# Fitting a minibinder to an ArsR-type helix-turn-helix protein

The surface covered by this binder had two neighbouring patches. One was a polar helix with the loop leading into it; the other was a histidine and a proline flanked by positive charges. Both belonged to our target, a bacterial HTH arsR-type domain-containing protein.

Target sequence: MTDTTSDADLATWAKALAHPARLAILRTLGARGECVCGEVVEVVGLAQSTVSQHLKVLREAGLIQGTADGPRSCYCLDADALTAVSAHLGAFFDGLDSCCADDCC

Starting minibinder, 94 residues: SELELLRGMLREYRELRRRLRRALRRIRDRETRRRIRRAIRMTNRLIRLLRRMIRRGTDEGEDELDDLMEALFMHVMEGGAPSPQFFVRSLERQ

Predicted starting complex, target first:
Amino acid sequence: MTDTTSDADLATWAKALAHPARLAILRTLGARGECVCGEVVEVVGLAQSTVSQHLKVLREAGLIQGTADGPRSCYCLDADALTAVSAHLGAFFDGLDSCCADDCC
Amino acid sequence: SELELLRGMLREYRELRRRLRRALRRIRDRETRRRIRRAIRMTNRLIRLLRRMIRRGTDEGEDELDDLMEALFMHVMEGGAPSPQFFVRSLERQ
């Protein structure tokens, strides 16, 4: 039995992750281990407004925290959110293992 | 603001289109020209969508915007470039 709210959360997170540029942004933030201010554009090789749109999508999905206030925006991974995403995705896939009987696949 | 973000993206995609068109005038390889033309078509769709979103106040079209941005990105990655900006840069170096 699937939780409808949980599936909606998974879909939101999956949609936010479904872009190579956003994966690159997340890797950049994770590799620094700290909040990153103003540097993400240079690392991912995208134009500034395009990067800002991707950051907006990630922030709205709750995967990063940040303020766009002032001339220099700072962004951080949301560690609690990433832990939740990992746990929920793991549980979702674990529930799928019960299907692998003979002739089921 | 969200409107300023959309206008910034519009400027960026117009610049990308300009650079792609310039490269198309110079490059002779048939397969490369085909890839450039497809990138231009995708960029045109992005430009039209951004103009519509700016005109109408932006709450519709964000999903389509995300899809078109991804499609262009994936198209250039199929040719070995890590992003549209790297794609056009590599064309300019040829």

Binder helix 1 lay along the target from A47 to K56, while binder helix 3 reached from that stretch across to target H19, P20 and R22. Each variant was built on the best design so far, which I will call the template, and compared with it. All substitutions were in the binder. Both the structures and the effects on binding were computed, with nothing measured experimentally.

## Helix 3, from the target histidine to the polar helix

We began with D63A/E70D. Binder D63 formed a salt bridge with target K15, and E70 rested against target H19, with a backbone hydrogen bond to it. Predicted binding was far weaker, and the variant could not be placed reliably on the target. Losing the charge pair or shortening the side chain at 70 could have been responsible.

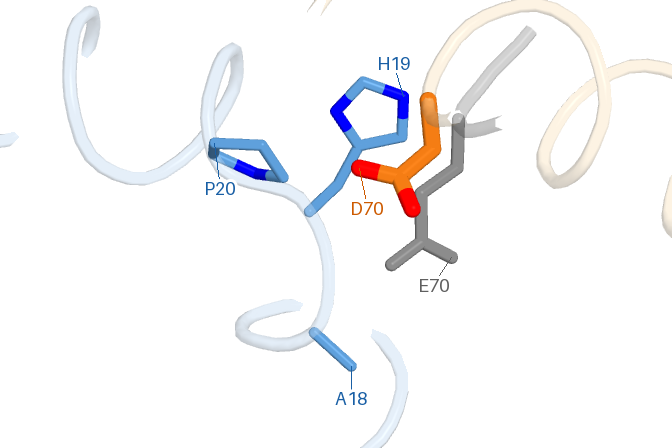
E70D beside target A18, H19 and P20, with the old side chain gray, the new one orange and the target residues blue. These views use one predicted model apiece and draw its polar contacts as dashes; the text counts only contacts that most of the models share.

E70H/F86R changed that same neighbour of target H19, along with F86, which lay against target G45. Predicted affinity increased, and this variant became the template. H70 still contacted H19, although the hydrogen bond was gone, and R86 had no stable partner. Contact between the histidine rings may have helped, but neither substitution was tested alone.

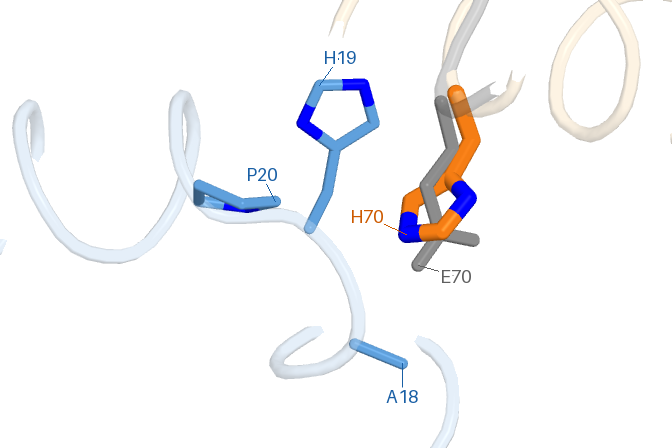
E70H near target A18, H19 and P20.

Next came E60D/H70S. The binder's E60 sat in a loop without lasting target contact, whereas H70 leaned on target H19. The variant underperformed in silico. S70 only grazed target A18 and H19, and binder E62 lost its hydrogen bond to target Q53. Serine was probably too small to cover the surface that histidine had reached.

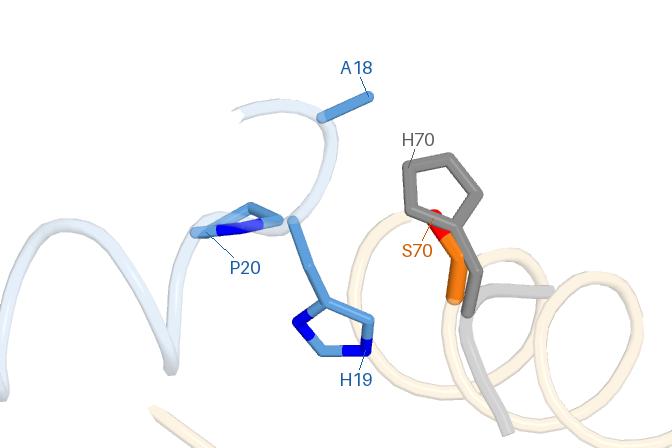
H70S with target A18, H19 and P20.

In E62Y/M74L, the original glutamate hydrogen-bonded to target Q53 and paired with K56, while sitting near the like charge of target E60. M74 touched target P20. The pair was predicted to impair binding. Y62 lay against Q53 without either polar interaction, and L74 scarcely reached P20. Any relief from charge repulsion seemed insufficient to offset those losses.

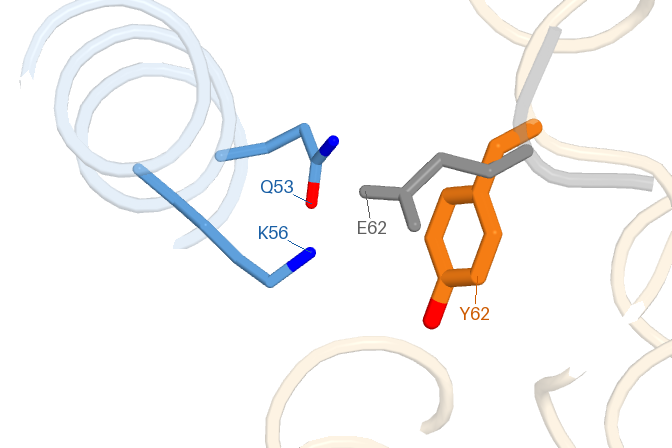
E62Y beside target Q53 and K56.

## Helix 1 along the target's polar helix

M9Y/H70T involved both patches: binder M9 rested on target S49 and Q53, and H70 on target H19. Predicted affinity decreased sharply, and no trustworthy arrangement of the complex emerged. A rigid tyrosine ring may have fitted poorly where methionine could bend, and threonine may have covered too little of H19.

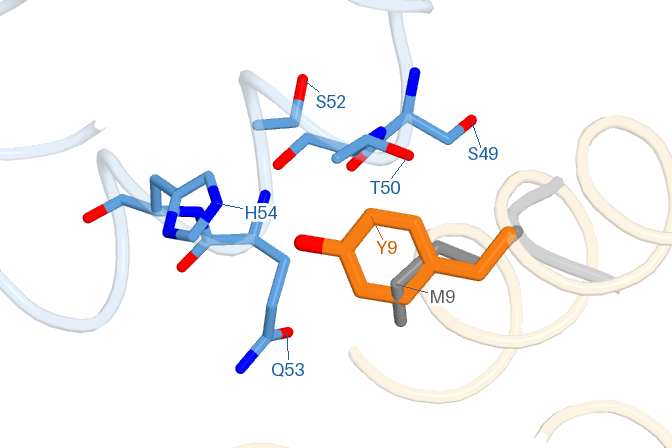
M9Y overlaid on the earlier design's pose, with target S49, T50, S52, Q53 and H54.

Now consider E12V/M69H. Binder E12 touched target A47 and S49, and hydrogen-bonded to the backbone of Q48, S49 and T50 and the side chains of S49 and T50. M69 lay against target Q53 and H54. The combination was predicted to be severely damaging, and the binding mode became uncertain. The first turn of a helix exposes backbone NH groups, which a carboxylate can cap and valine cannot. That was a plausible cause, though M69H may have contributed.

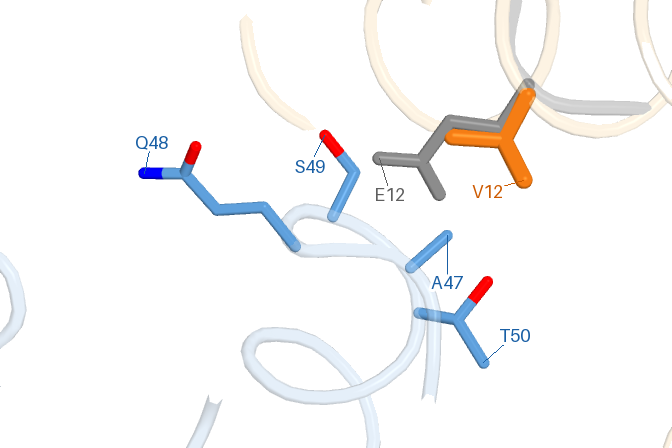
E12V laid onto the earlier design's pose, beside target A47, Q48, S49 and T50.

M9S/Q85R replaced the methionine on target S49 and Q53, together with a helix 4 glutamine that brushed target G45, L46 and A47. It underperformed badly in silico, with no dependable placement on the target. Serine would have offered much less packing surface than methionine, but its effect could not be separated from that of the added arginine.

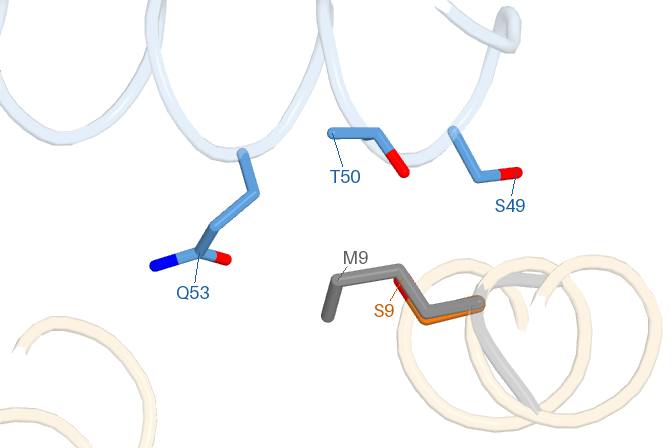
M9S superimposed on the earlier design's pose, near target S49, T50 and Q53.

Then came E2D/E31R. Binder E2 lay against target K56 and formed a salt bridge with it, close to the negative charge of target E60. E31, on helix 2, had no persistent target contact. The pair was predicted to improve binding and was carried into the template. D2 kept the salt bridge and no longer sat close to target E60, while R31 found no steady partner. Reduced local repulsion was one possible explanation, and the shift in overall charge another.

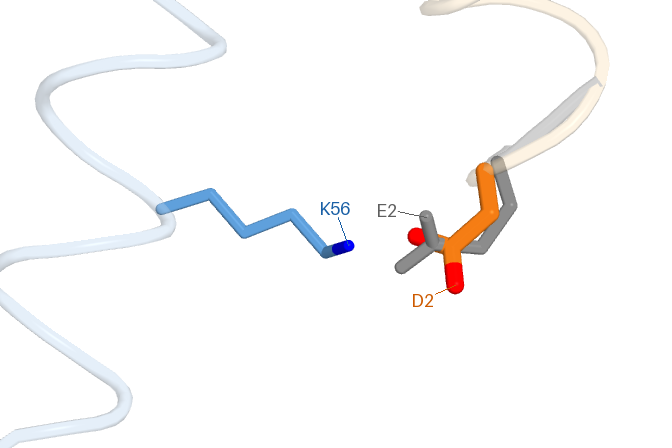
E2D next to target K56.

In L5E/Q85E, the leucine had nestled against target S49, S52 and Q53, and the glutamine had skimmed the target loop from G45 to A47. Predicted binding was much weaker, and the complex was too uncertain for its contacts to be read. Partly burying a charge in place of leucine may have been costly, since glutamate gives up its surrounding water reluctantly.

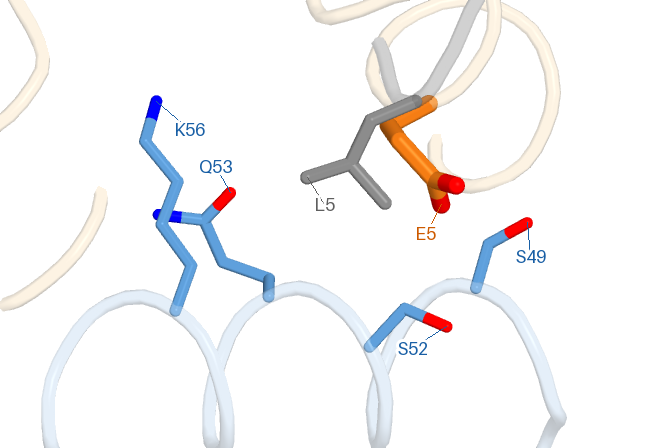
L5E among target S49, S52, Q53 and K56.

L5Q/E62K put a neutral polar residue at that leucine site and reversed the charge of E62, the partner of target Q53 and K56. Predicted affinity decreased steeply. Q5 touched target S52 and Q53 and gained a hydrogen bond to Q53, but lost S49. K62 made only glancing contact with target E60, and binder M9 lost the contact with target T50 that it had in this template. The new hydrogen bond apparently could not repay the lost packing and salt bridge.

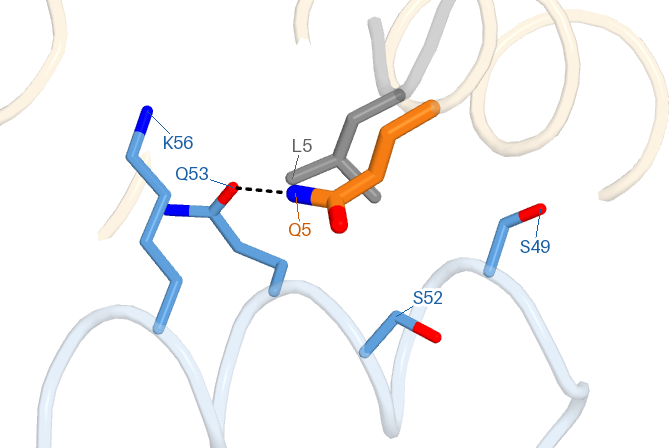
L5Q with target S49, S52, Q53 and K56.

## Around the target proline and the adjacent loop

E12F/M77E exchanged the glutamate that capped target Q48 through T50 and a methionine that touched target P20. It was predicted to impair binding greatly, and no reliable bound structure was obtained. Phenylalanine, like valine before it, could not reproduce the capping hydrogen bonds, which made position 12 the likelier cause without clearing M77E.

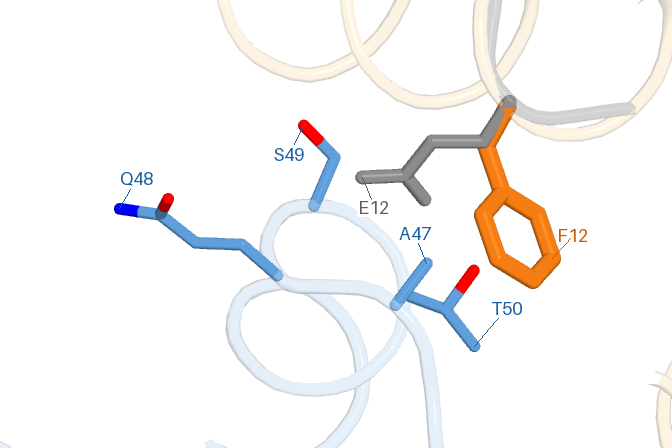
E12F placed on the earlier design's pose, with target A47, Q48, S49 and T50.

M77V/P82E altered the same methionine on target P20, plus a binder loop proline with no regular target contact. This variant outperformed the template in silico and took its place. Neither V77 nor E82 made lasting contact with the target, so the contacts did not explain the gain. The methionine's contact with P20 was evidently dispensable here.

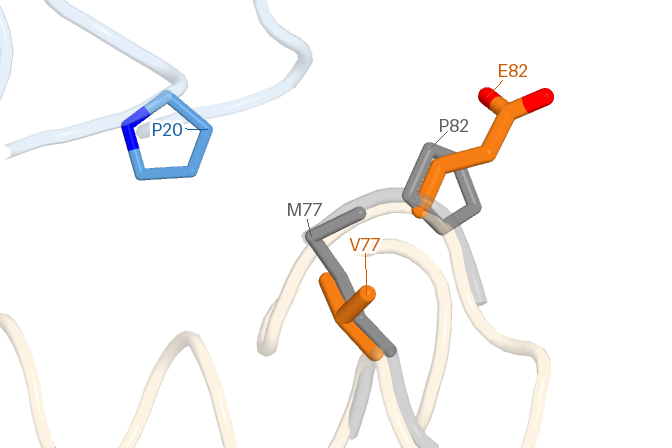
M77V/P82E shown with target P20.

Next was F73V/Q85F. Binder F73 spanned target H19, P20 and L46, while Q85 lightly touched the target loop from G45 to A47. Predicted binding was far weaker. V73 retained H19 and P20 but lost L46, and F85 settled against target A47. I would infer that the large ring at 73 linked the two patches, and that a ring at 85 could not take over that role.

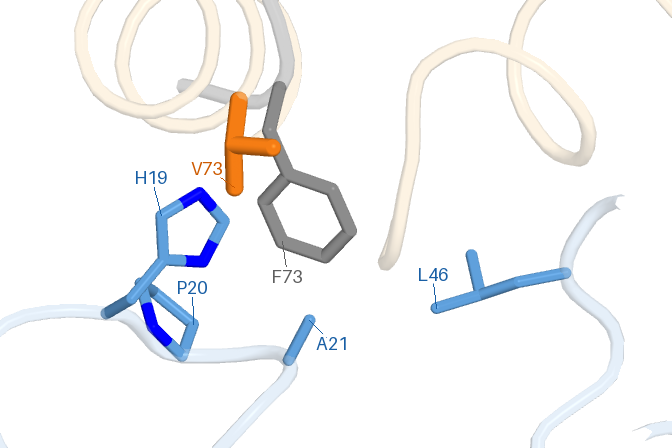
F73V beside target H19, P20, A21 and L46.

## The charged flanks and the packing between them

D66R/M69R replaced an aspartate paired with target R22 and the methionine lying on target Q53 and H54. The substitutions were predicted to be highly damaging, leaving the binder's position unresolved. Arginine at 66 would probably have repelled target R22, while arginine at 69 would have brought charge into a packed site. Either might have been enough.

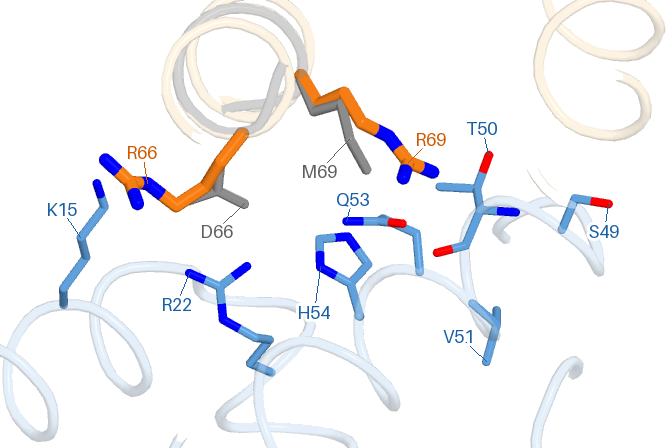
D66R/M69R overlaid on the earlier design's pose, with target residues including K15, R22, Q53 and H54.

With L5E/E62P we returned to the leucine on target S49, S52 and Q53 and the glutamate paired with target K56. Predicted affinity decreased greatly. E5 touched target S52 and hydrogen-bonded to the Q53 backbone, while P62 had no stable partner. Reduced packing and the missing salt bridge probably both mattered, and proline may also have disturbed binder helix 3.

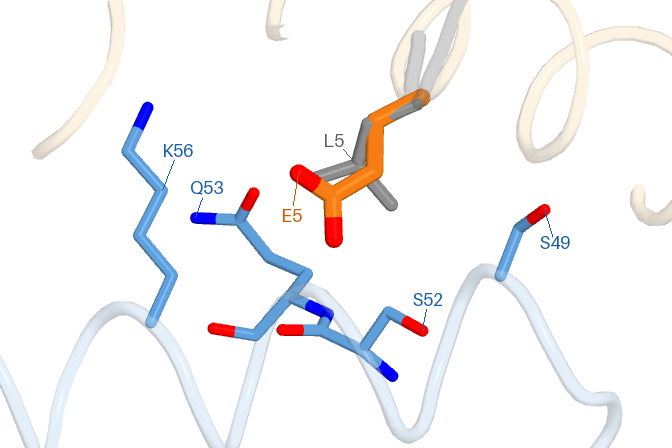
L5E near target S49, S52, Q53 and K56.

F73Y/Q85V revisited the ring on target H19, P20 and L46 and the glutamine at the edge of the target loop. The pair was predicted to be tolerated, with essentially unchanged binding, so the template stayed. Y73 preserved the ring's contacts and added target A21, and V85 rested on target L46. This supported the idea that an aromatic ring suited position 73, although the extra contacts brought no net predicted benefit.

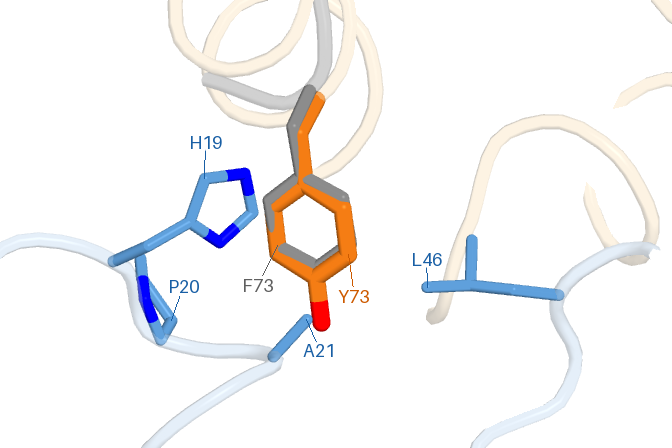
F73Y with target H19, P20, A21 and L46.

L5S/D66W changed the leucine against target S49, S52 and Q53 and the aspartate that formed a salt bridge with target R22. It underperformed by a wide margin in silico and gave no convincing docked arrangement. Serine probably supplied too little packing, and tryptophan could not have maintained the charge pair, but their shares remained unknown.

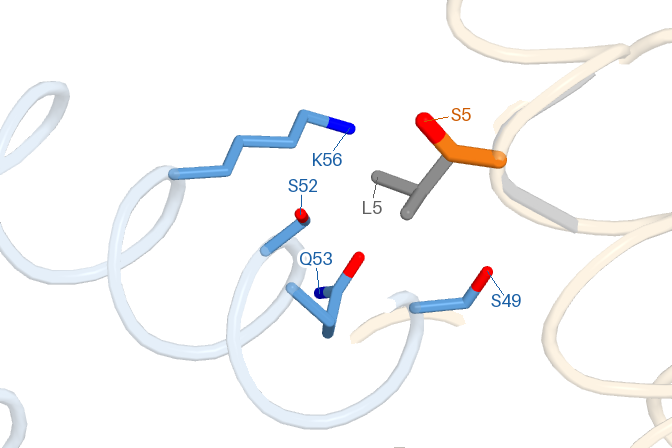
L5S laid onto the earlier design's pose, beside target S49, S52, Q53 and K56.

## The interface as a whole

The best design carried E2D/E31R/E70H/M77V/P82E/F86R. Its predicted binding was far stronger than that of the starting design, and its interface was modelled with confidence.

Final sequence: SDLELLRGMLREYRELRRRLRRALRRIRDRRTRRRIRRAIRMTNRLIRLLRRMIRRGTDEGEDELDDLMHALFMHVVEGGAESPQRFVRSLERQ

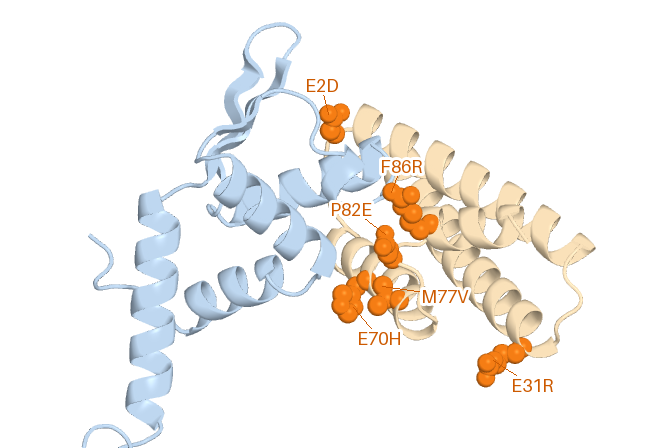
The whole final complex, with the target pale blue, the binder pale orange and side chains that differ from the start as orange spheres.

So what did this target want from a binder? Because substitutions came in pairs, each assignment remained an inference. Along the polar helix, the predictions favored a glutamate at binder position 12 to cap target Q48 through T50. Beside it they favored nonpolar side chains, binder L5, M9 and M69, even though the surface beneath them was polar. At the other patch they favored histidine at 70 against target H19, methionine at 74 on target P20, and phenylalanine or tyrosine at 73 reaching across to target L46.

On the flanks, the predictions favored acids at binder 62, 63 and 66, facing target K56, K15 and R22 respectively. Positions 2, 77 and 86 allowed change, and none was among the steady contacts of the final model. The things to avoid, by these predictions, were removing the helix cap, shrinking the rings at 70 or 73, putting polar or charged groups at 5, 9 or 69, and giving up the acids that met the target's positive charges.